# A helical minibinder against restriction endonuclease subunit S

A lysine on a helix of restriction endonuclease subunit S, from Pseudomonadota, offers a partner both a charged tip and a hydrocarbon stem. Around it lie hydrophobic and acidic side chains, with loops extending the site. All structures and outcomes here are computed rather than measured, each verdict on binding being a prediction from scoring a modelled interface.

Target sequence: MNDQVKAKVWGVFVGERGDQLEAFNSKNGPFPPSPGVEGYIAIGWAGMGDLRMFKNNYSDYLEKFRILYPDEDGNERVLKTQANIPWNFAYSINDGDFVICPSSASGYLLIGNIVGDYENDFNNWISVAKTKTRADLMHLRRVKWITALSKDDPRYEKIHRIGQLTVVSPSLSAIDLINIINEDK

Starting binder: GRSERRFARLRDRVERLVEKMRRKRARGEEITPAEESALRDLADHARFFARAHGFSIEEVDEAEARARE

In silico complex, binder last:
């Protein structure tokens, strides 16, 4: 209880507008997953390799990111905005944090808890997914799902509006999220 | 479709990095460990993408080979 109150809340899109969320979360059962079922979230930038190799050294990380994914206009602020997405996914999101995963294509928004640490799947991007998905989604986090909200659920709009960036800074508190999830429809 | 455009962008990134590294060598500058790592991982990713989506890896292999010339 108290640990959940201190946890951060992250918005994560798995694929464009969340279009790969179902593929990563229907291997072991139907979509949306039942409460307690484990699945995955994933992001791109696979060219960065295994993010653990940077040993939490942002300067080394950014050097490689600048080489691989430079801003065409040389804008350092734009570069860092993009670079911080995989960095946060690997180094800022912690075990027990909440994740909110919208998916326009599926019509659901999934809410879960991050389980364990960052994983990298250079072996096969489909090793954890039921169906073929984008091969660049190799940076992974395990998630234990809490609930899924359809677009018709009044709580959907309250949560969906909290961000649309791939990995969003936690502006919604865990307490607020828990209260929204527990609202009567 | 979308996979073709994504692969084209990946190939483009590989080519741009290879050309940067070749220009550095032509100036007599050393390639850094970060640049070597970046090319290796990017090319590996492009090949995985190509295989997964049914595209040829030949252009990626050729580009990576040019980085060593």
């Amino acid at each position: 209880m108290n640990d959940q109150v201190k946890a951060k809340v992250w918005g994560v899109f798995v694929g464009e507008r969340g279009d790969q969320l179902e593929a990563f979360n229907s291997k072991n059962g139907p979509f949306p997953p039942s409460p307690g079922v484990e699945g995955y979230i994933a992001i791109g930038w696979a060219g960065m390799g295994d993010l653990r190799m940077f040993k939490n050294n942002y300067s080394d990380y950014l050097e490689k990111f600048r080489i691989l994914y430079p801003d065409e206009d040389g804008n350092e602020r734009v570069l860092k905005t993009q670079a911080n997405i995989p960095w946060n996914f690997a180094y800022s999101i912690n075990d027990g944090d909440f994740v909110i995963c919208p998916s326009s294509a599926s019509g659901y928004l999934l809410i879960g808890n991050i389980v364990g640490d960052y994983e990298n799947d250079f072996n096969n991007w489909i090793s954890v997914a039921k169906t073929k998905t984008r091969a660049d989604l190799m940076h992974l986090r395990r998630v234990k799902w809490i609930t899924a909200l359809s677009k018709d659920d009044p709580r959907y709009e309250k949560i969906h509006r909290i961000g649309q960036l791939t990995v969003v800074s936690p502006s919604l508190s865990a307490i607020d999220l828990i209260n929204i999830i527990n609202e009567d429809k | 479709g979308r996979s073709e455009r994504r692969f084209a962008r990946l190939r483009d990134r590989v080519e741009r990095l290879v050309e940067k590294m070749r220009r550095k060598r032509a100036r007599g500058e050393e390639i850094t460990p970060a640049e070597e790592s970046a090319l290796r991982d990017l090319a590996d990713h492009a090949r995985f993408f190509a295989r997964a989506h049914g595209f040829s890896i030949e252009e990626v292999d050729e580009a990576e080979a040019r980085a060593r010339e």

The binder's second helix runs from that lysine, Lys64, toward the target loop bearing Lys132, while its first helix adds flanking contacts. Each mutant is compared with the parent, the best design up to that point.

## Alanine 38 to phenylalanine

Ala38, on the binder's second helix, rests against target Lys64, Ile67 and Leu68. With phenylalanine, computed binding goes down sharply. The mutant cannot be placed with confidence, and the ring probably needs more room than the helices leave.

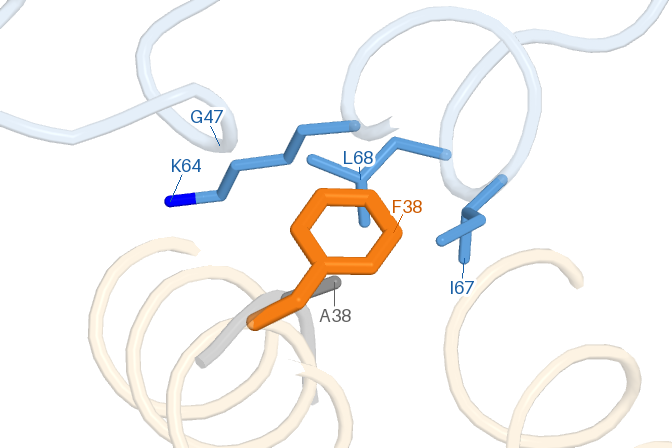
Alanine 38 to phenylalanine, overlaid on the parent's pose, with the old side chain gray, the new one orange and target Lys64, Ile67 and Leu68 blue. Each close-up shows one of several predicted models, with close polar atoms joined by dashes; some don't hold up in repeat predictions, and the text doesn't count them.

## Histidine 53 to tryptophan

Farther along that helix, His53 touches target Lys132. Tryptophan is predicted to weaken binding. No reliable pose emerges, so a poor fit of the larger ring against the loop is only a conjecture.

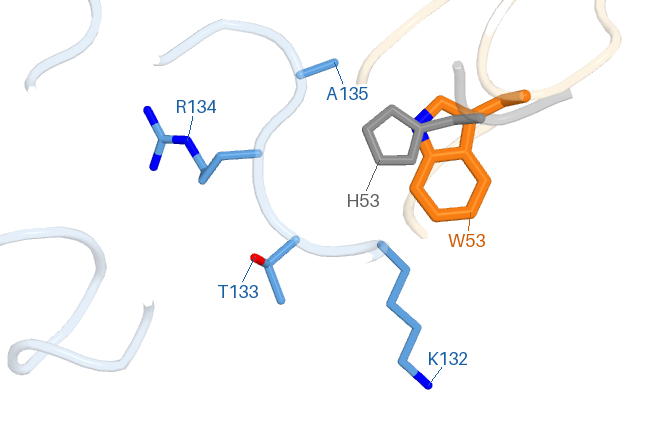
Histidine 53 to tryptophan, beside target residues Lys132 to Ala135.

## Histidine 53 to asparagine

The same histidine, lying against target Lys132, now becomes asparagine. The result is a predicted gain, and this mutant becomes the parent. Asn53 keeps the contact and adds a hydrogen bond to the Lys132 backbone, suggesting that a compact amide suits the exposed main chain. Elsewhere, binder Arg6 loses its salt bridge to target Glu16.

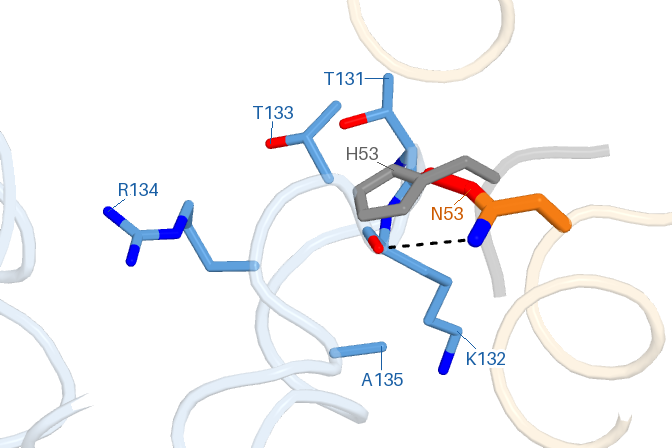
Histidine 53 to asparagine, beside target residues Thr131 to Ala135.

## Alanine 34 to isoleucine

Early in the second helix, binder Ala34 meets only target Glu63. Isoleucine is expected to enhance affinity greatly and is carried forward with Asn53. It reaches across target Asp60, Glu63 and Lys64. Although these residues end in charges, their stems are nonpolar, and the branched hydrocarbon probably covers surface that a methyl group leaves exposed.

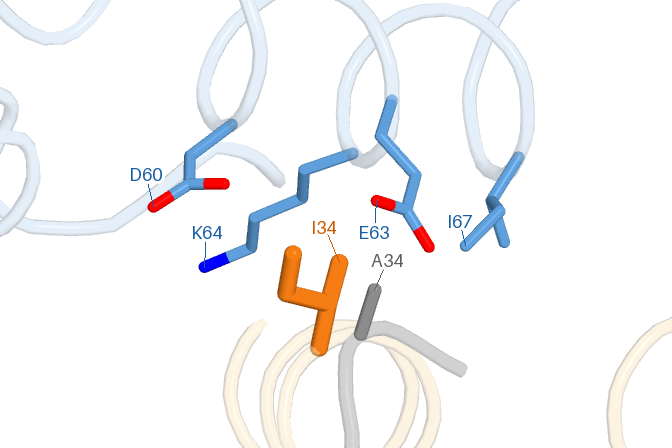
Alanine 34 to isoleucine, with target Asp60, Glu63, Lys64 and Ile67.

## Leucine 17 to valine

Leu17, on the binder's first helix, leans on target Ile67. The valine mutant is superior by the score and becomes the parent. Val17 touches the same residue, so the contacts do not explain the difference, though the shorter side chain may fit more easily.

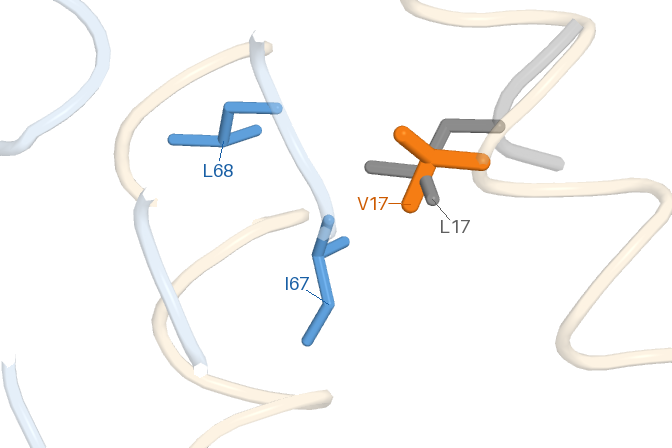
Leucine 17 to valine, with target Ile67 and Leu68.

## Alanine 38 to methionine

Methionine replaces the binder alanine that faces target Lys64, Ile67 and Leu68. The predicted loss is large, and the model finds no dependable pose. Methionine is more flexible than phenylalanine, so bulk itself is the likely obstacle.

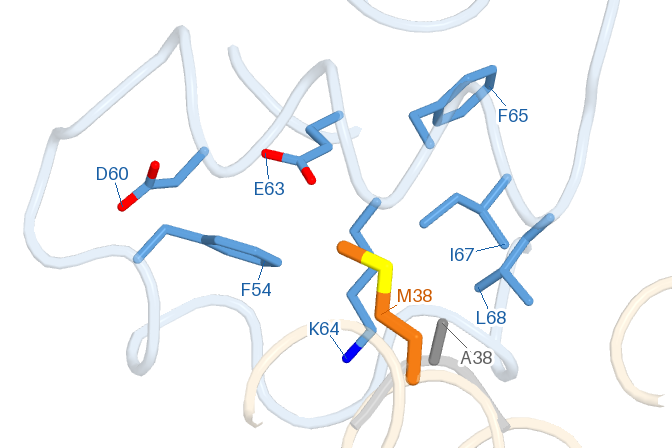
Alanine 38 to methionine, overlaid on the parent's pose, near target Lys64, Phe65, Ile67 and Leu68.

## Asparagine 53 to alanine

This substitution removes the binder amide that bonds to the backbone of target Lys132. It is predicted to weaken binding greatly. Ala53 has no persistent contact with the target, and binder Asp41 also loses touch with target Gly49. Asparagine's advantage therefore seems to come from its grip on the loop rather than merely from being smaller than histidine.

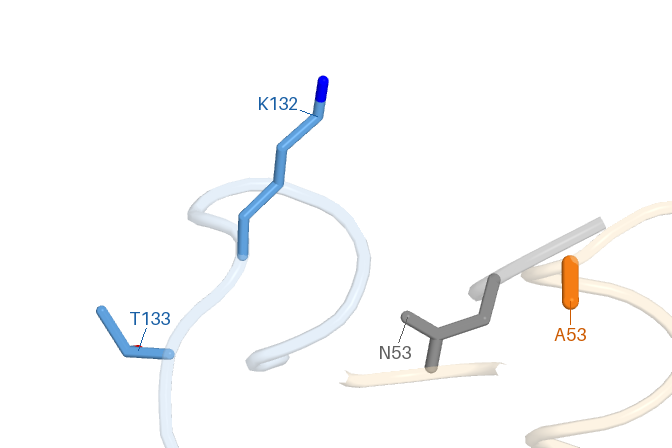
Asparagine 53 to alanine, with target Lys132 and Thr133.

## Alanine 38 to threonine

Threonine adds a hydroxyl and a methyl where binder Ala38 meets target Lys64, Ile67 and Leu68. This mutant is far inferior by the score. Thr38 keeps those neighbours, but binder Ser37 loses its hydrogen bond to Lys64 and binder Glu35 parts from Ile67, while binder Arg13 gains contact with Leu68. Even a small branch appears to disturb the close approach of the helices.

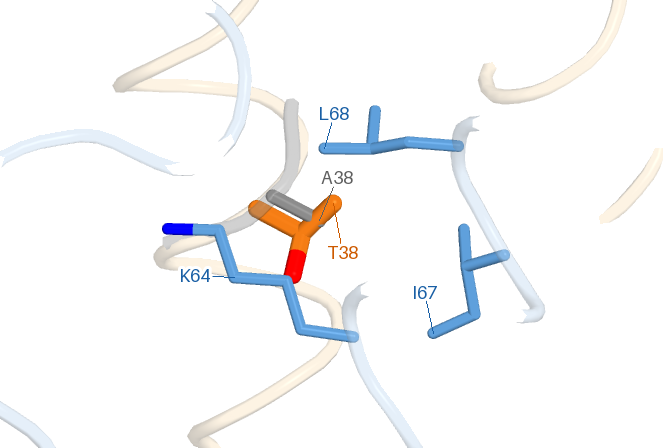
Alanine 38 to threonine, with target Lys64, Ile67 and Leu68.

## Isoleucine 34 to tyrosine

Binder Ile34 covers target Asp60, Glu63 and Lys64. With tyrosine in its place, computed binding goes down. Tyr34 retains those contacts, reaches target Phe54 and hydrogen-bonds to Asp60, so the contacts alone do not account for the loss. The rigid ring may fit less comfortably, or the new bond may not repay the cost of displacing water.

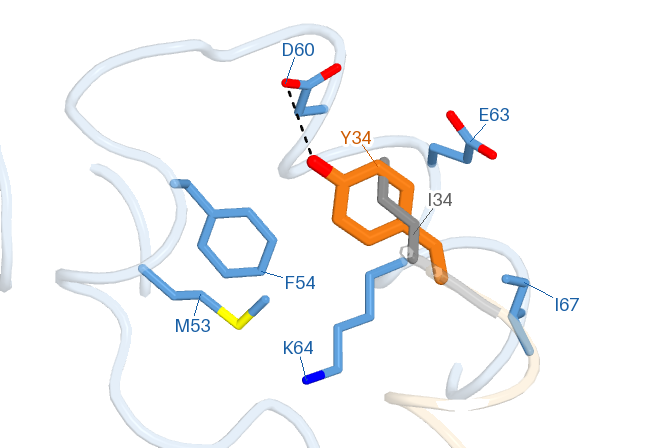
Isoleucine 34 to tyrosine, with target Phe54, Asp60, Glu63 and Lys64.

## Isoleucine 34 to arginine

Arginine brings a positive charge to the same position over target Asp60, Glu63 and Lys64. It is expected to reduce affinity substantially. Arg34 lies against target Glu63 and Ile67 without forming a salt bridge, apparently giving up isoleucine's snug fit for little return.

Other contacts shift too. Binder Arg13 and Ser37 lose their hydrogen bonds to target Leu68 and Lys64, and binder Val17 moves from Ile67 to Leu68. Salt bridges gained from binder Arg9 and Arg16 to target Glu16 and Glu72 evidently do not compensate.

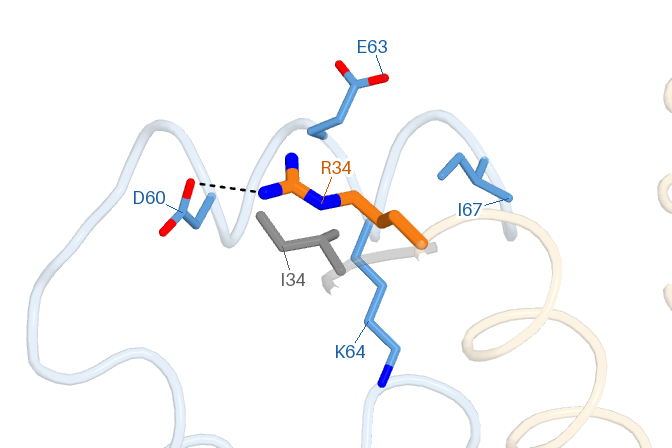
Isoleucine 34 to arginine, with target Asp60, Glu63, Lys64 and Ile67.

## Phenylalanine 48 to methionine

In the parent, Phe48 of the second helix lies among target Phe122, Trp125, Ala135 and Met138. Methionine leaves computed binding about the same, and the parent is retained. Met48 touches only Phe122 and Met138, which suggests that the ring's wider reach adds little.

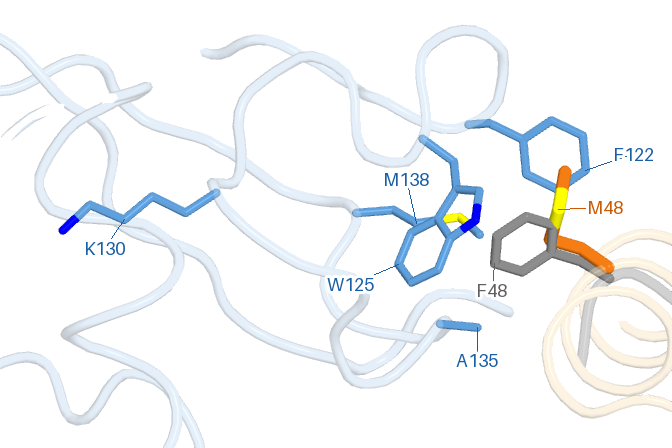
Phenylalanine 48 to methionine, with target Phe122, Trp125, Ala135 and Met138.

## Phenylalanine 48 to alanine

Alanine removes the binder's ring from that same hydrophobic patch. The mutant is comparable by the score and is not carried forward. Ala48 contacts only target Trp125. Despite its many neighbours, Phe48 seems to contribute little overall, for reasons the contacts do not reveal.

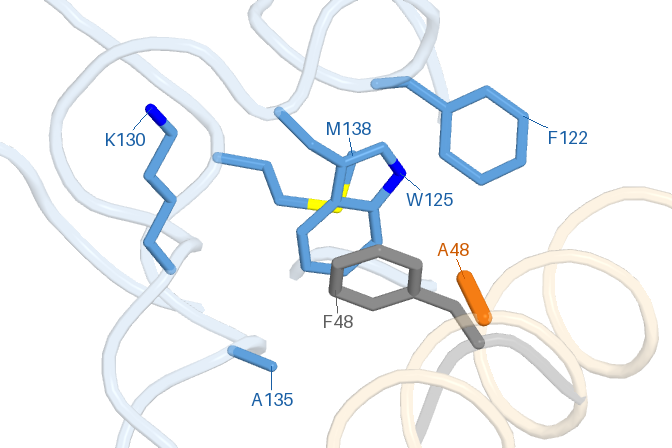
Phenylalanine 48 to alanine, with target Phe122, Trp125, Ala135 and Met138.

## Histidine 45 to arginine

Midway along the second helix, His45 touches target Ala46 and Asp136 and hydrogen-bonds to the backbone of Ala135. Arginine brings a large predicted loss. Arg45 meets target Ala46 and Met138 but lacks the backbone bond and makes no salt bridge to Asp136. Binder Phe48 also loses contact with Ala135. The longer side chain probably overshoots a polar site that histidine fits.

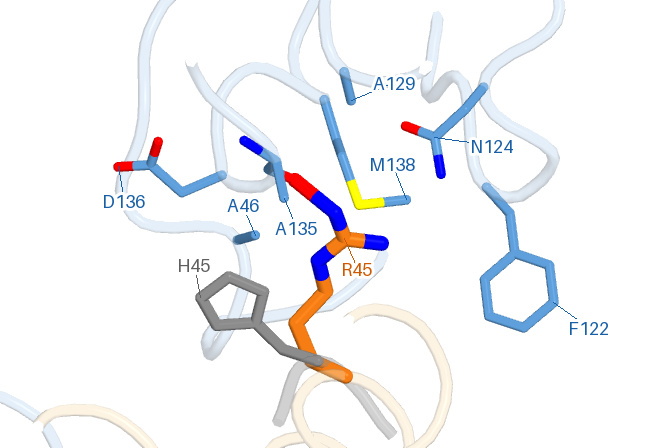
Histidine 45 to arginine, with target Ala46, Ala135, Asp136 and Met138.

## Aspartate 41 to glutamate

Asp41, also on the second helix, sits against target Gly49 and forms a salt bridge with Lys64. Glutamate is predicted to weaken binding markedly, and its pose is uncertain. Because the charge is preserved, the extra methylene is the likely cause, perhaps by pushing the carboxylate out of position.

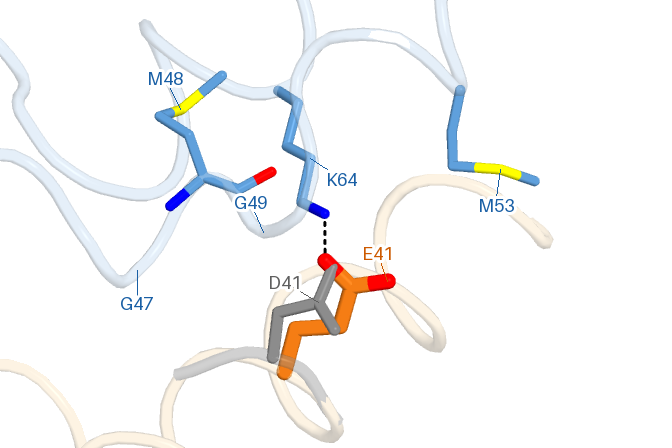
Aspartate 41 to glutamate, with target Gly47, Met48, Gly49 and Lys64.

## Aspartate 41 to phenylalanine

An aromatic ring replaces the binder carboxylate beside target Gly49 and Lys64. Computed binding goes down steeply, again without a trustworthy pose. Phenylalanine cannot form the salt bridge and is probably too large for this space.

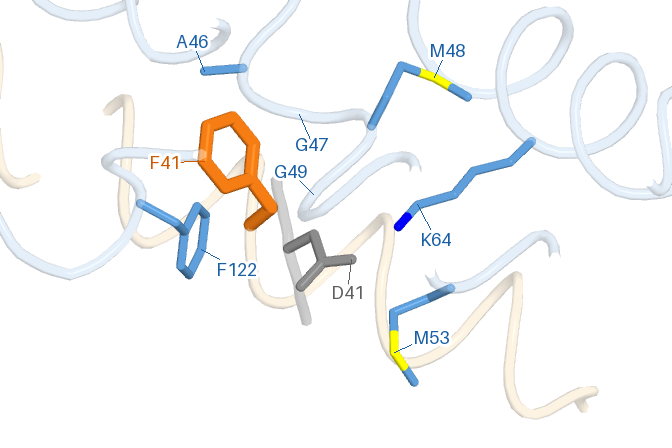
Aspartate 41 to phenylalanine, with target Ala46, Gly49, Lys64 and Phe122.

## Glutamate 35 to aspartate

Near the start of the second helix, Glu35 rests on target Ile67. Shortening it to aspartate leaves predicted affinity essentially unchanged, and the parent stands. Asp35 only grazes Ile67, suggesting that this contact matters little.

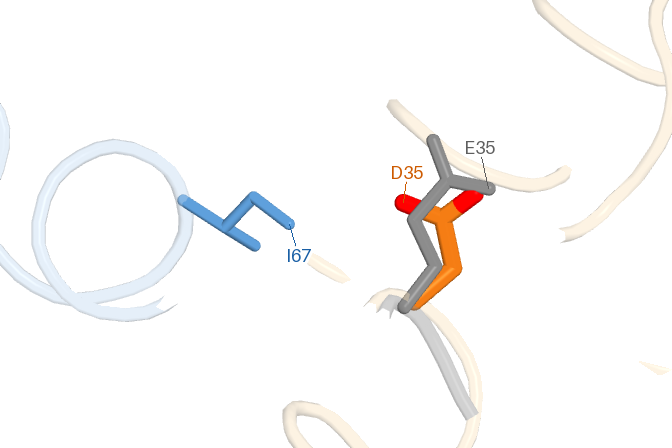
Glutamate 35 to aspartate, with target Ile67.

## The resulting design

The best design of the series: GRSERRFARLRDRVERVVEKMRRKRARGEEITPIEESALRDLADHARFFARANGFSIEEVDEAEARARE

It carries leucine 17 to valine, alanine 34 to isoleucine and histidine 53 to asparagine. It is far superior to the start by the score, and its interface is modelled with confidence, including the salt bridge from binder Arg6 to target Glu16.

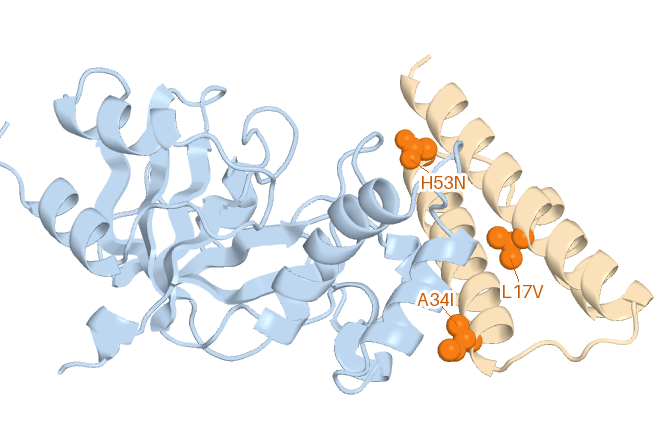
The final complex, with the target pale blue, the binder pale orange and the side chains that differ from the start as orange spheres.

## What this target wants from a binder

Around target Lys64, the predictions favor a close fit: a branched hydrophobic isoleucine at binder position 34, a minimal alanine at 38 and a short, acidic aspartate at 41, with Ser37 hydrogen-bonded to the lysine. Valine is preferred to leucine at binder position 17, against target Ile67. Along the target loop, they favor polar side chains that reach the backbone, binder His45 to Ala135 and binder Asn53 to Lys132.

Binder positions 35 and 48 tolerate the smaller residues tried. The predictions argue against added bulk at 38 or 41, arginine at 34 or 45, tyrosine at 34, and tryptophan or alanine at 53. On this surface, side-chain size and placement appear to matter more than the number of residues touched.